A minibinder against an importin domain from Opisthorchis viverrini

The surface covered by the binder was a largely hydrophobic stretch of helices near the C-terminal end of the target sequence, with polar and charged residues along its edge. The target was an importin N-terminal domain-containing protein from the liver fluke Opisthorchis viverrini, and the binder was an 84-residue miniprotein. No design here was made or assayed, and all structures and binding effects were computed.

Target sequence: MSVDVGLLAVLEKSVSPVQQELEAAQHFLEKAAEADLVGLLRQLSDVLCNAECSPVVRMQAGLQLKNALYSKDANIKSVYKQRWLQLTPDERQYTKKNCLAALGIETTANSSAAQCVAYIACAELPAMQWPDLMNHLFENVVTARSSEVCKHATFETIGYICQTF

Starting binder: MSKKFKIKINFDDDDLNEEVFEEEIKEVKEEKEEEEDPEIKFILELIIQFLEIFKYALKTLGDSDKDVLKKYLRKAQKFIKKLQ

The two are predicted to dock like this:
């Protein structure tokens, strides 16, 4: 799935010092989610995994992805959890795979991929879904050739899972 | 969402070893068996799974990686204490 050039431009404007550009970028993302939530989530996860994208663009993709999955507001949090669970397993799988893969790519203290994995886990694990998640996290830690970035992001994911429950 | 965890995770920098994790896992398993609330039992099971991951991490990590592991264990422990 190729990434829409309009989305990349919006992600770049999400760090603009101009308030009108920030608000326009947010409005675009909200309308995109309303039109095709699954497509938006997949495209954001593609950017998050793309090492050829700039670190700022990847960080913004991760931030927008996590904000589409979770909110600190209890009412919105419940809505987002149910919205995710109403997707089919096939509709979720692409995004979930990319979020896990991104754990080995993130090079900053800002752990957007870890937060995305944790927020999906906090929706799916209580519903007895995502049975292979813990094994995946375990493999990330114990595999001798896993990078330090991957191991640290995995530990951070476990921390976010604990925090978010 | 107010939960009471009776789990005591007591790690210091020099005592992180497999036996500490095995003892903590045993204690959490005993607490889970006594717990009647299914939501609390689920959380206790999740904590057991995390502790087993950390135990295996000690077997495979070098010293510098163990320092990073301790950092994230303290973050997780601090957040668990806030839930109590």
């Amino acid at each position: 799935m190729s990434v829409d050039v309009g989305l990349l431009a919006v992600l770049e404007k999400s760090v603009s010092p101009v308030q009108q550009e920030l608000e326009a970028a947010q409005h675009f993302l909200e309308k995109a989610a309303e039109a095709d939530l699954v497509g938006l989530l997949r495209q954001l996860s593609d950017v998050l995994c793309n090492a050829e994208c700039s670190p700022v663009v990847r960080m913004q993709a991760g931030l927008q992805l996590k904000n589409a999955l979770y909110s600190k507001d209890a009412n919105i949090k419940s809505v987002y959890k149910q919205r995710w669970l109403q997707l089919t397993p096939d509709e979720r799988q692409y995004t979930k795979k990319n979020c896990l893969a991104a754990l080995g790519i993130e090079t900053t203290a800002n752990s957007s991929a870890a937060q995305c994995v944790a927020y999906i886990a906090c929706a799916e694990l209580p519903a007895m879904q995502w049975p292979d998640l813990m094994n995946h996290l375990f493999e990330n830690v114990v595999t001798a050739r896993s990078s330090e970035v991957c191991k640290h992001a995995t530990f951070e994911t476990i921390g976010y899972i604990c925090q978010t429950f | 969402m107010s939960k009471k965890f009776k789990i005591k995770i007591n790690f210091d920098d020099d005592d992180l070893n497999e036996e500490v994790f095995e003892e903590e896992i045993k204690e959490v398993k005993e607490e889970k068996e006594e717990e009647e609330d299914p939501e609390i039992k689920f959380i206790l099971e999740l904590i057991i799974q995390f502790l087993e991951i950390f135990k295996y991490a000690l077997k495979t990590l070098g010293d510098s990686d163990k320092d990073v592991l301790k950092k994230y264990l303290r973050k997780a422990q601090k957040f668990i204490k806030k839930l109590q």

The binder's second helix ran across the target's L125, M134, F138, F155 and I158, while its third helix lay beside the target's H152, F155 and E156. Each variant was built from the best design so far, called the parent, and compared with it. Substitutions always refer to the binder.

The first variant, M1V, changed a loop residue that had no lasting contact with the target. It was predicted to leave the binder about as sticky as before. Valine made no lasting contact either, which probably explains the indifference, and the parent stayed.

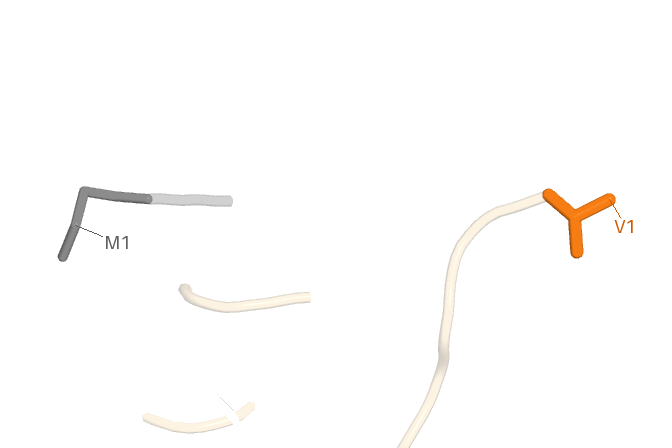
M1V, with the old binder overlaid on the new pose and no target residue near enough to draw; close-ups show old side chains in gray, new ones in orange and target residues in blue. Throughout, dashed lines are the polar contacts of just the one model drawn; a bond that most other predictions lack is treated as absent in the text.

The next variant combined L46E and L83Y. In the second helix, L46 had rested against the target's M134 and F165, while L83 in the third helix only grazed F165. Predicted binding was impaired, and the pair was dropped. No reliable pose emerged. A charged glutamate among nonpolar neighbors was a plausible cause, but its effect could not be separated from the tyrosine's.

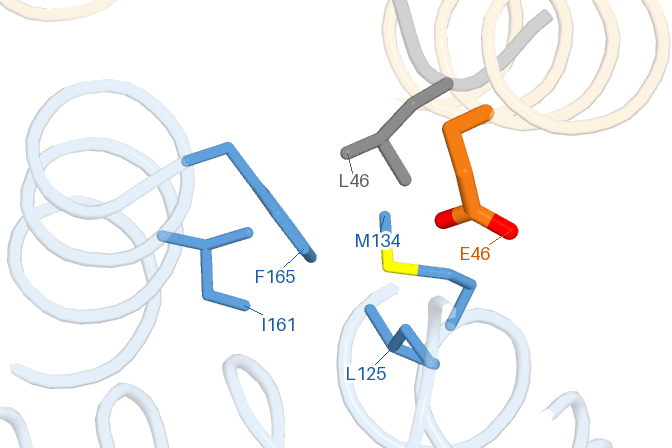
L46E beside the target's L125, M134, I161 and F165.

Y72P replaced a third-helix tyrosine that lay against the target's F155 and E156. The computed outcome was a large improvement, and this variant became the parent. Proline touched only F155, but elsewhere the binder's I53 reached the target's L137, V68 reached F155 and K75 reached G159. Proline usually strains a helix, so the benefit may have come from removing a bulky ring and letting the surrounding residues settle closer.

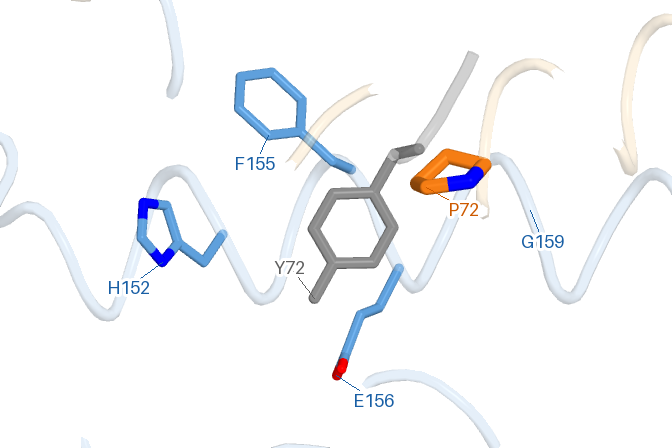
Y72P with the target's H152, F155, E156 and G159.

L69T altered another third-helix residue touching the target's F155. The substitution was classed as reducing predicted affinity and was discarded. Threonine still met F155, so the contacts alone did not explain the loss. Its shorter, more polar side chain may have covered the ring less well, and it is also a poorer helix former.

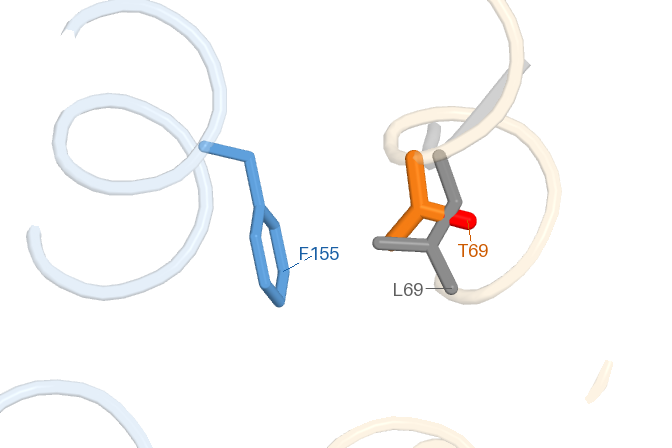
L69T next to the target's F155.

K81R exchanged one positive side chain for another at a third-helix position with no persistent target contact. In the model, the binder was hardly more or less sticky, and lysine was retained. Arginine found no partner either. The binder's neighboring K82 lost its hydrogen bond to the backbone of the target's F165, apparently at little cost.

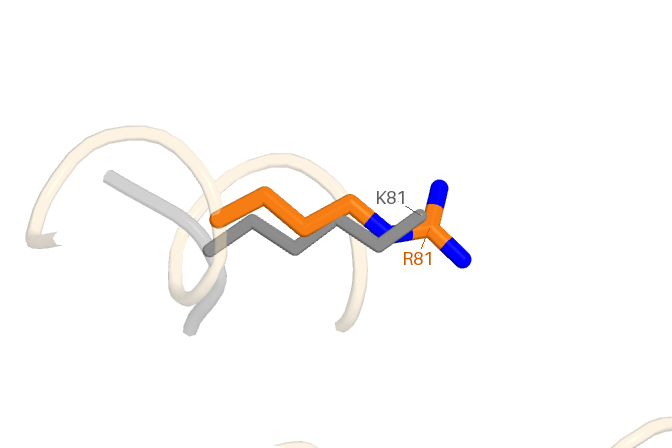
K81R, with no target residue close enough to be drawn.

A57F enlarged a second-helix alanine that sat against the target's F155. Binding-wise, the variant was predicted to be severely impaired, and it was set aside. The new ring touched the target's V141, K151 and F155, and the binder's I53 and F54 also met F155. However, the binder's F42 lost the target's P126, Y56 lost F138 and L61 lost F155. The ring probably acted as a wedge, making contacts of its own while disturbing the fit along the helix.

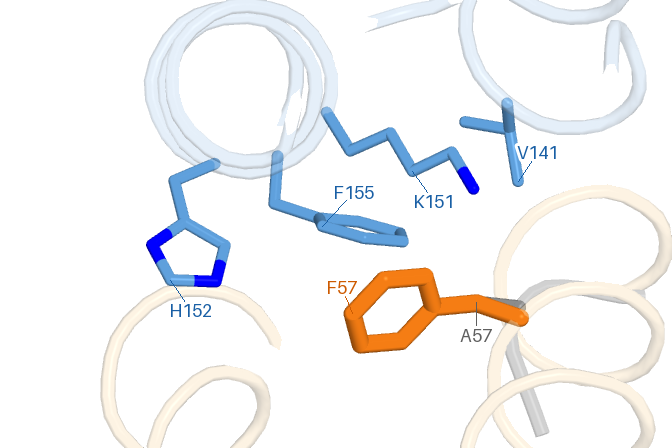
A57F among the target's V141, K151, H152 and F155.

F79L changed a third-helix phenylalanine in contact with the target's C162 and F165. The predicted outcome for engagement was an improvement, and the variant became the new parent. Leucine kept both partners, and the binder's F54 gained contact with the target's F155. A smaller, more flexible side chain that was still hydrophobic may have fitted this spot more comfortably.

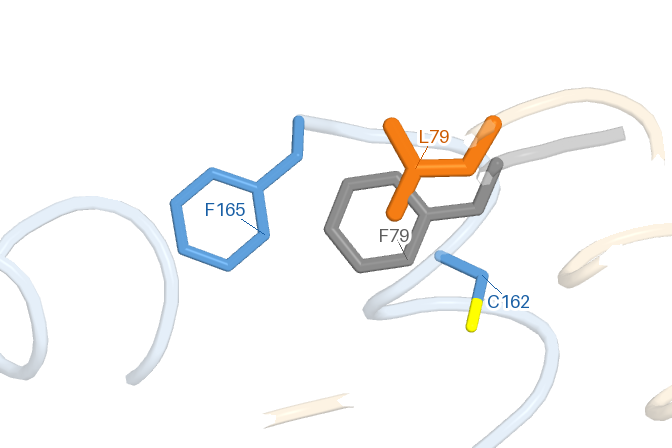
F79L against the target's C162 and F165.

V68R put a long, charged side chain in the third helix, where valine had touched the target's H152 and F155. It was classed as roughly neutral for computed affinity and was not kept. Arginine lay against H152 and hydrogen-bonded to it but gave up F155, while the binder's F42 lost the target's F165. The polar gain may simply have offset the lost packing.

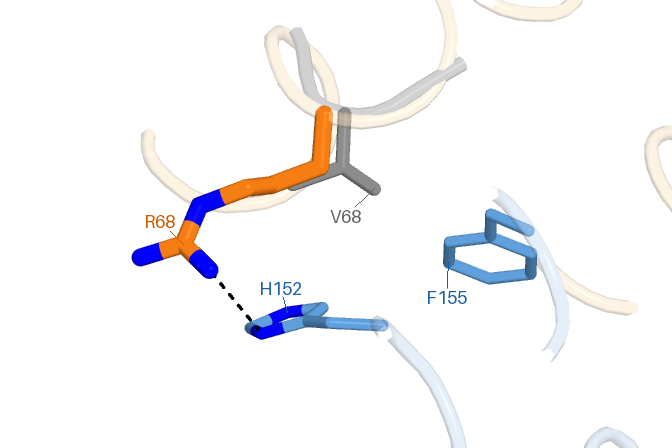
V68R near the target's H152 and F155.

Q49I replaced a second-helix glutamine that leaned on the target's M134. The binder's expected stickiness barely moved, so the parent stood. Isoleucine touched the same methionine and nothing new, suggesting that extra hydrophobicity had little to offer here.

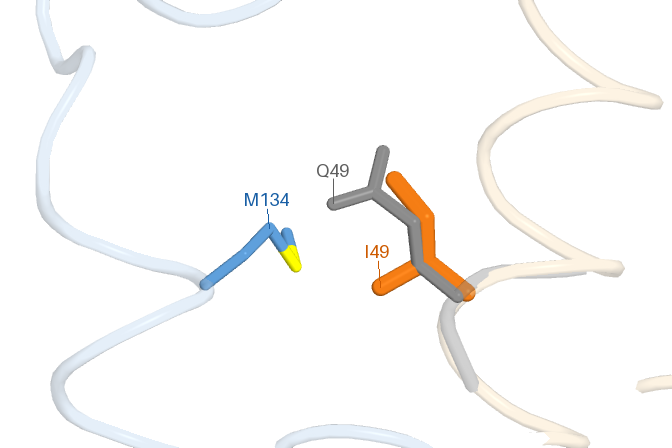
Q49I beside the target's M134.

L79E substituted the leucine that met the target's C162 and F165. Modelled binding was greatly impaired, and leucine stayed. The variant had no dependable pose from which to read contacts. A carboxylate is costly to remove from water, and these nonpolar neighbors probably offered it nothing in return.

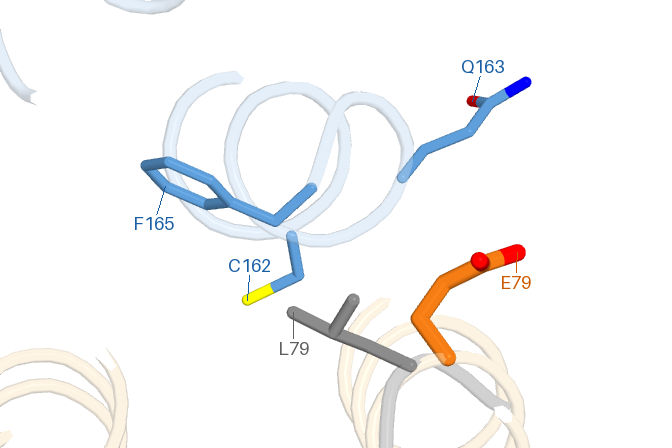
L79E with the target's C162, Q163 and F165.

F50L shrank a second-helix residue nestled among the target's M134, I158, I161 and C162. The result for engagement was a predicted loss, and the substitution was rejected. Leucine reached only M134 and I158, while the binder's L46 picked up the target's I161 and let go of L125. Unlike position 79, this site seemed to need the full bulk of the ring.

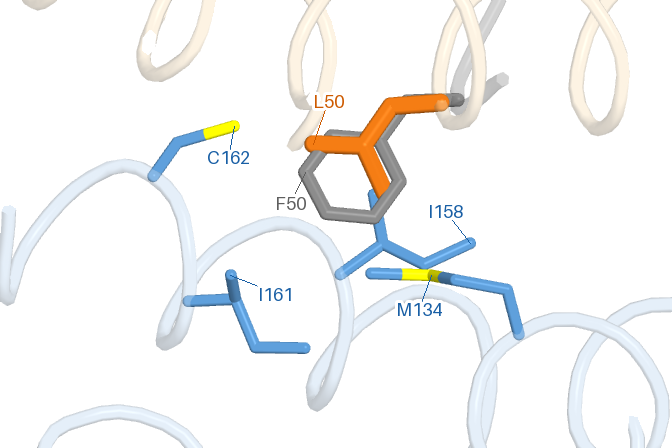
F50L among the target's M134, I158, I161 and C162.

I53A and P72M were tried together. The binder's I53 had contacted the target's L137, F138, V141 and I158, and P72 had contacted F155. The pair was classed as sharply lowering predicted affinity and was abandoned. No trustworthy pose was found. Alanine may have left a hollow in the hydrophobic center of the interface, although methionine could have contributed too.

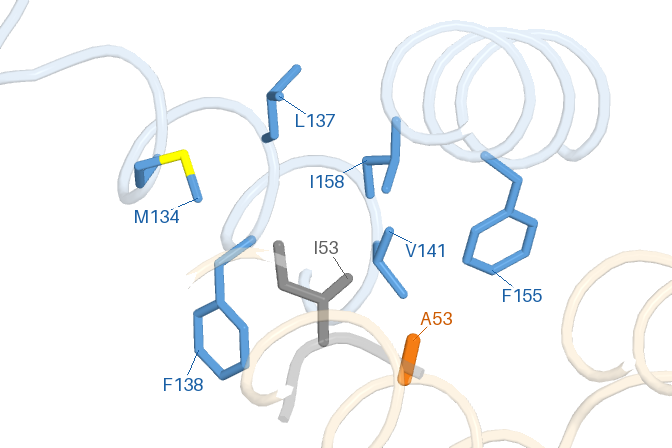
I53A facing the target's M134, L137, F138, V141, F155 and I158.

K82S removed the third-helix lysine that hydrogen-bonded to the backbone of the target's F165. This left the binder about equally sticky in the prediction, and the parent was unchanged. Serine made no stable contact. As with K81R, the bond seemed dispensable, perhaps because water could readily take its place.

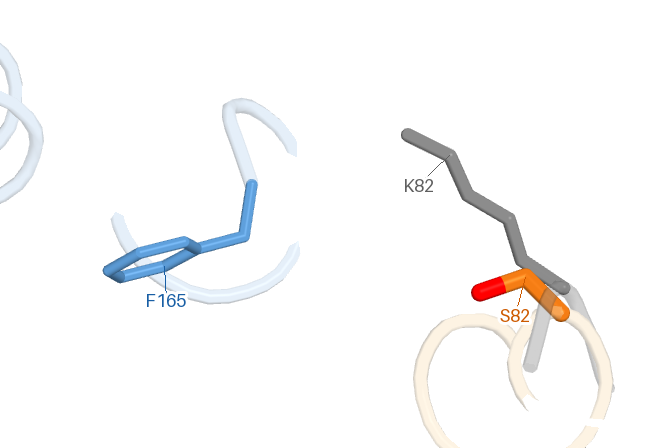
K82S near the target's F165.

Another variant paired F50Q with A57T. The binder's F50 had touched the target's M134, I158, I161 and C162, and A57 had touched F155. Computed binding was badly impaired, and neither substitution was kept. Glutamine held only I158, adding a hydrogen bond to its backbone, while threonine met V141 and F155. The binder's L46 again traded L125 for I161, and F54 lost F155. Lost hydrophobic bulk at 50 and crowding at 57 would both fit the earlier variants, but their shares were unknown.

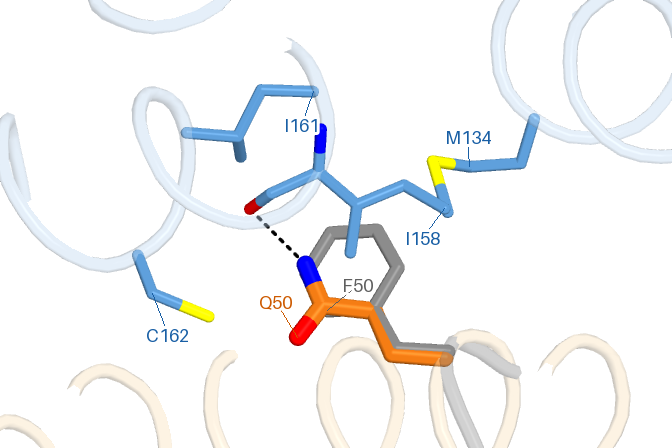
F50Q with the target's M134, I158, I161 and C162.

P72Q replaced the proline resting on the target's F155. The predicted outcome was essentially no change, so proline remained. Glutamine touched the target's F155, E156 and G159. The binder's I43 gained the target's F165, A57 gained V141 and D65 formed a hydrogen bond to H152, while K75 lost its bond to Q163. Since glutamine served about as well, the earlier gain probably came from removing tyrosine and did not depend on proline itself.

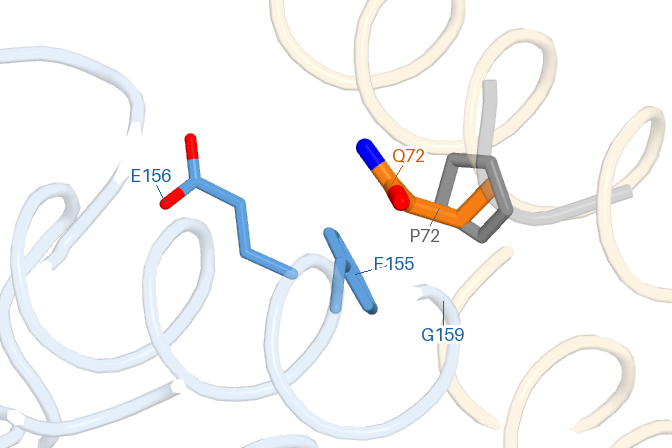
P72Q with the target's F155, E156 and G159.

L61D and D65A were introduced together. At the end of the second helix, L61 had touched the target's F155, and in the third helix D65 had sat near the target's like-charged E148. The pair was classed as enhancing predicted affinity and was carried forward. The new aspartate only brushed the target's K151, and alanine had no regular contact. The binder's F54 lost the target's F155, and Y56 lost F138. Relief of repulsion from E148 was a reasonable explanation, perhaps helped by weak attraction to K151, but neither substitution was tried alone.

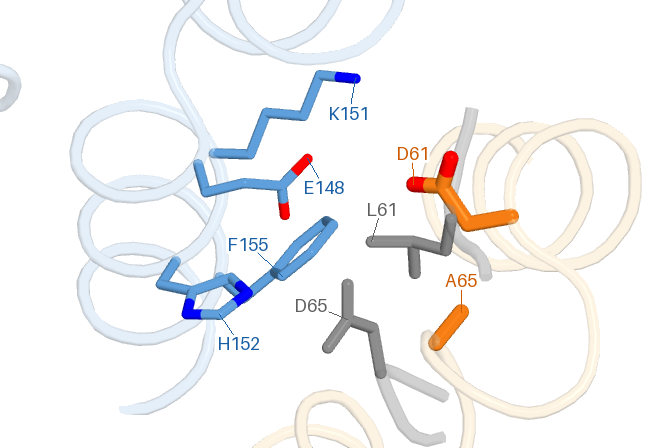
L61D and D65A near the target's E148, K151, H152 and F155.

That variant was the best design overall. It carried L61D, D65A, Y72P and F79L, had a confidently modelled interface, and was predicted to bind far better than the starting binder.

Final binder: MSKKFKIKINFDDDDLNEEVFEEEIKEVKEEKEEEEDPEIKFILELIIQFLEIFKYALKTDGDSAKDVLKKPLRKAQKLIKKLQ

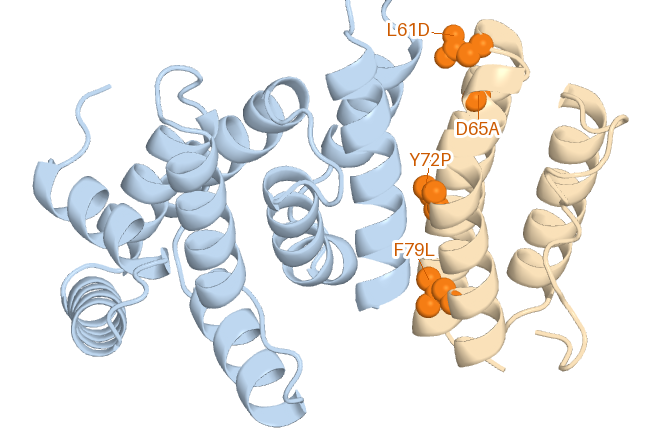
The final complex, with the target in pale blue, the binder in pale orange and side chains that differ from the start as orange spheres.

For this target, the predictions favored a well-fitted hydrophobic face. The binder's second helix carried much of it, with F42 and L46 over the target's L125 and F165, F50 among M134, I158, I161 and C162, and I53 against L137, F138 and V141. Position 50 preferred phenylalanine to leucine. Keeping sizeable nonpolar residues at 46 and 53 looked prudent, though both were changed only in pairs. Around the target's F155, the models favored a small alanine at 57, leucine over threonine at 69, and proline or glutamine over tyrosine at 72. Against the target's C162 and F165, position 79 did best with leucine.

The predictions argued against large rings at 57 and 72, negative charge on the nonpolar patch at 79 and, more tentatively, an acidic residue near the target's E148. Binder positions 1, 49, 68, 81 and 82 tolerated the substitutions tried, and an individual hydrogen bond at the edge appeared to matter less than the size and fit of the side chains at the center.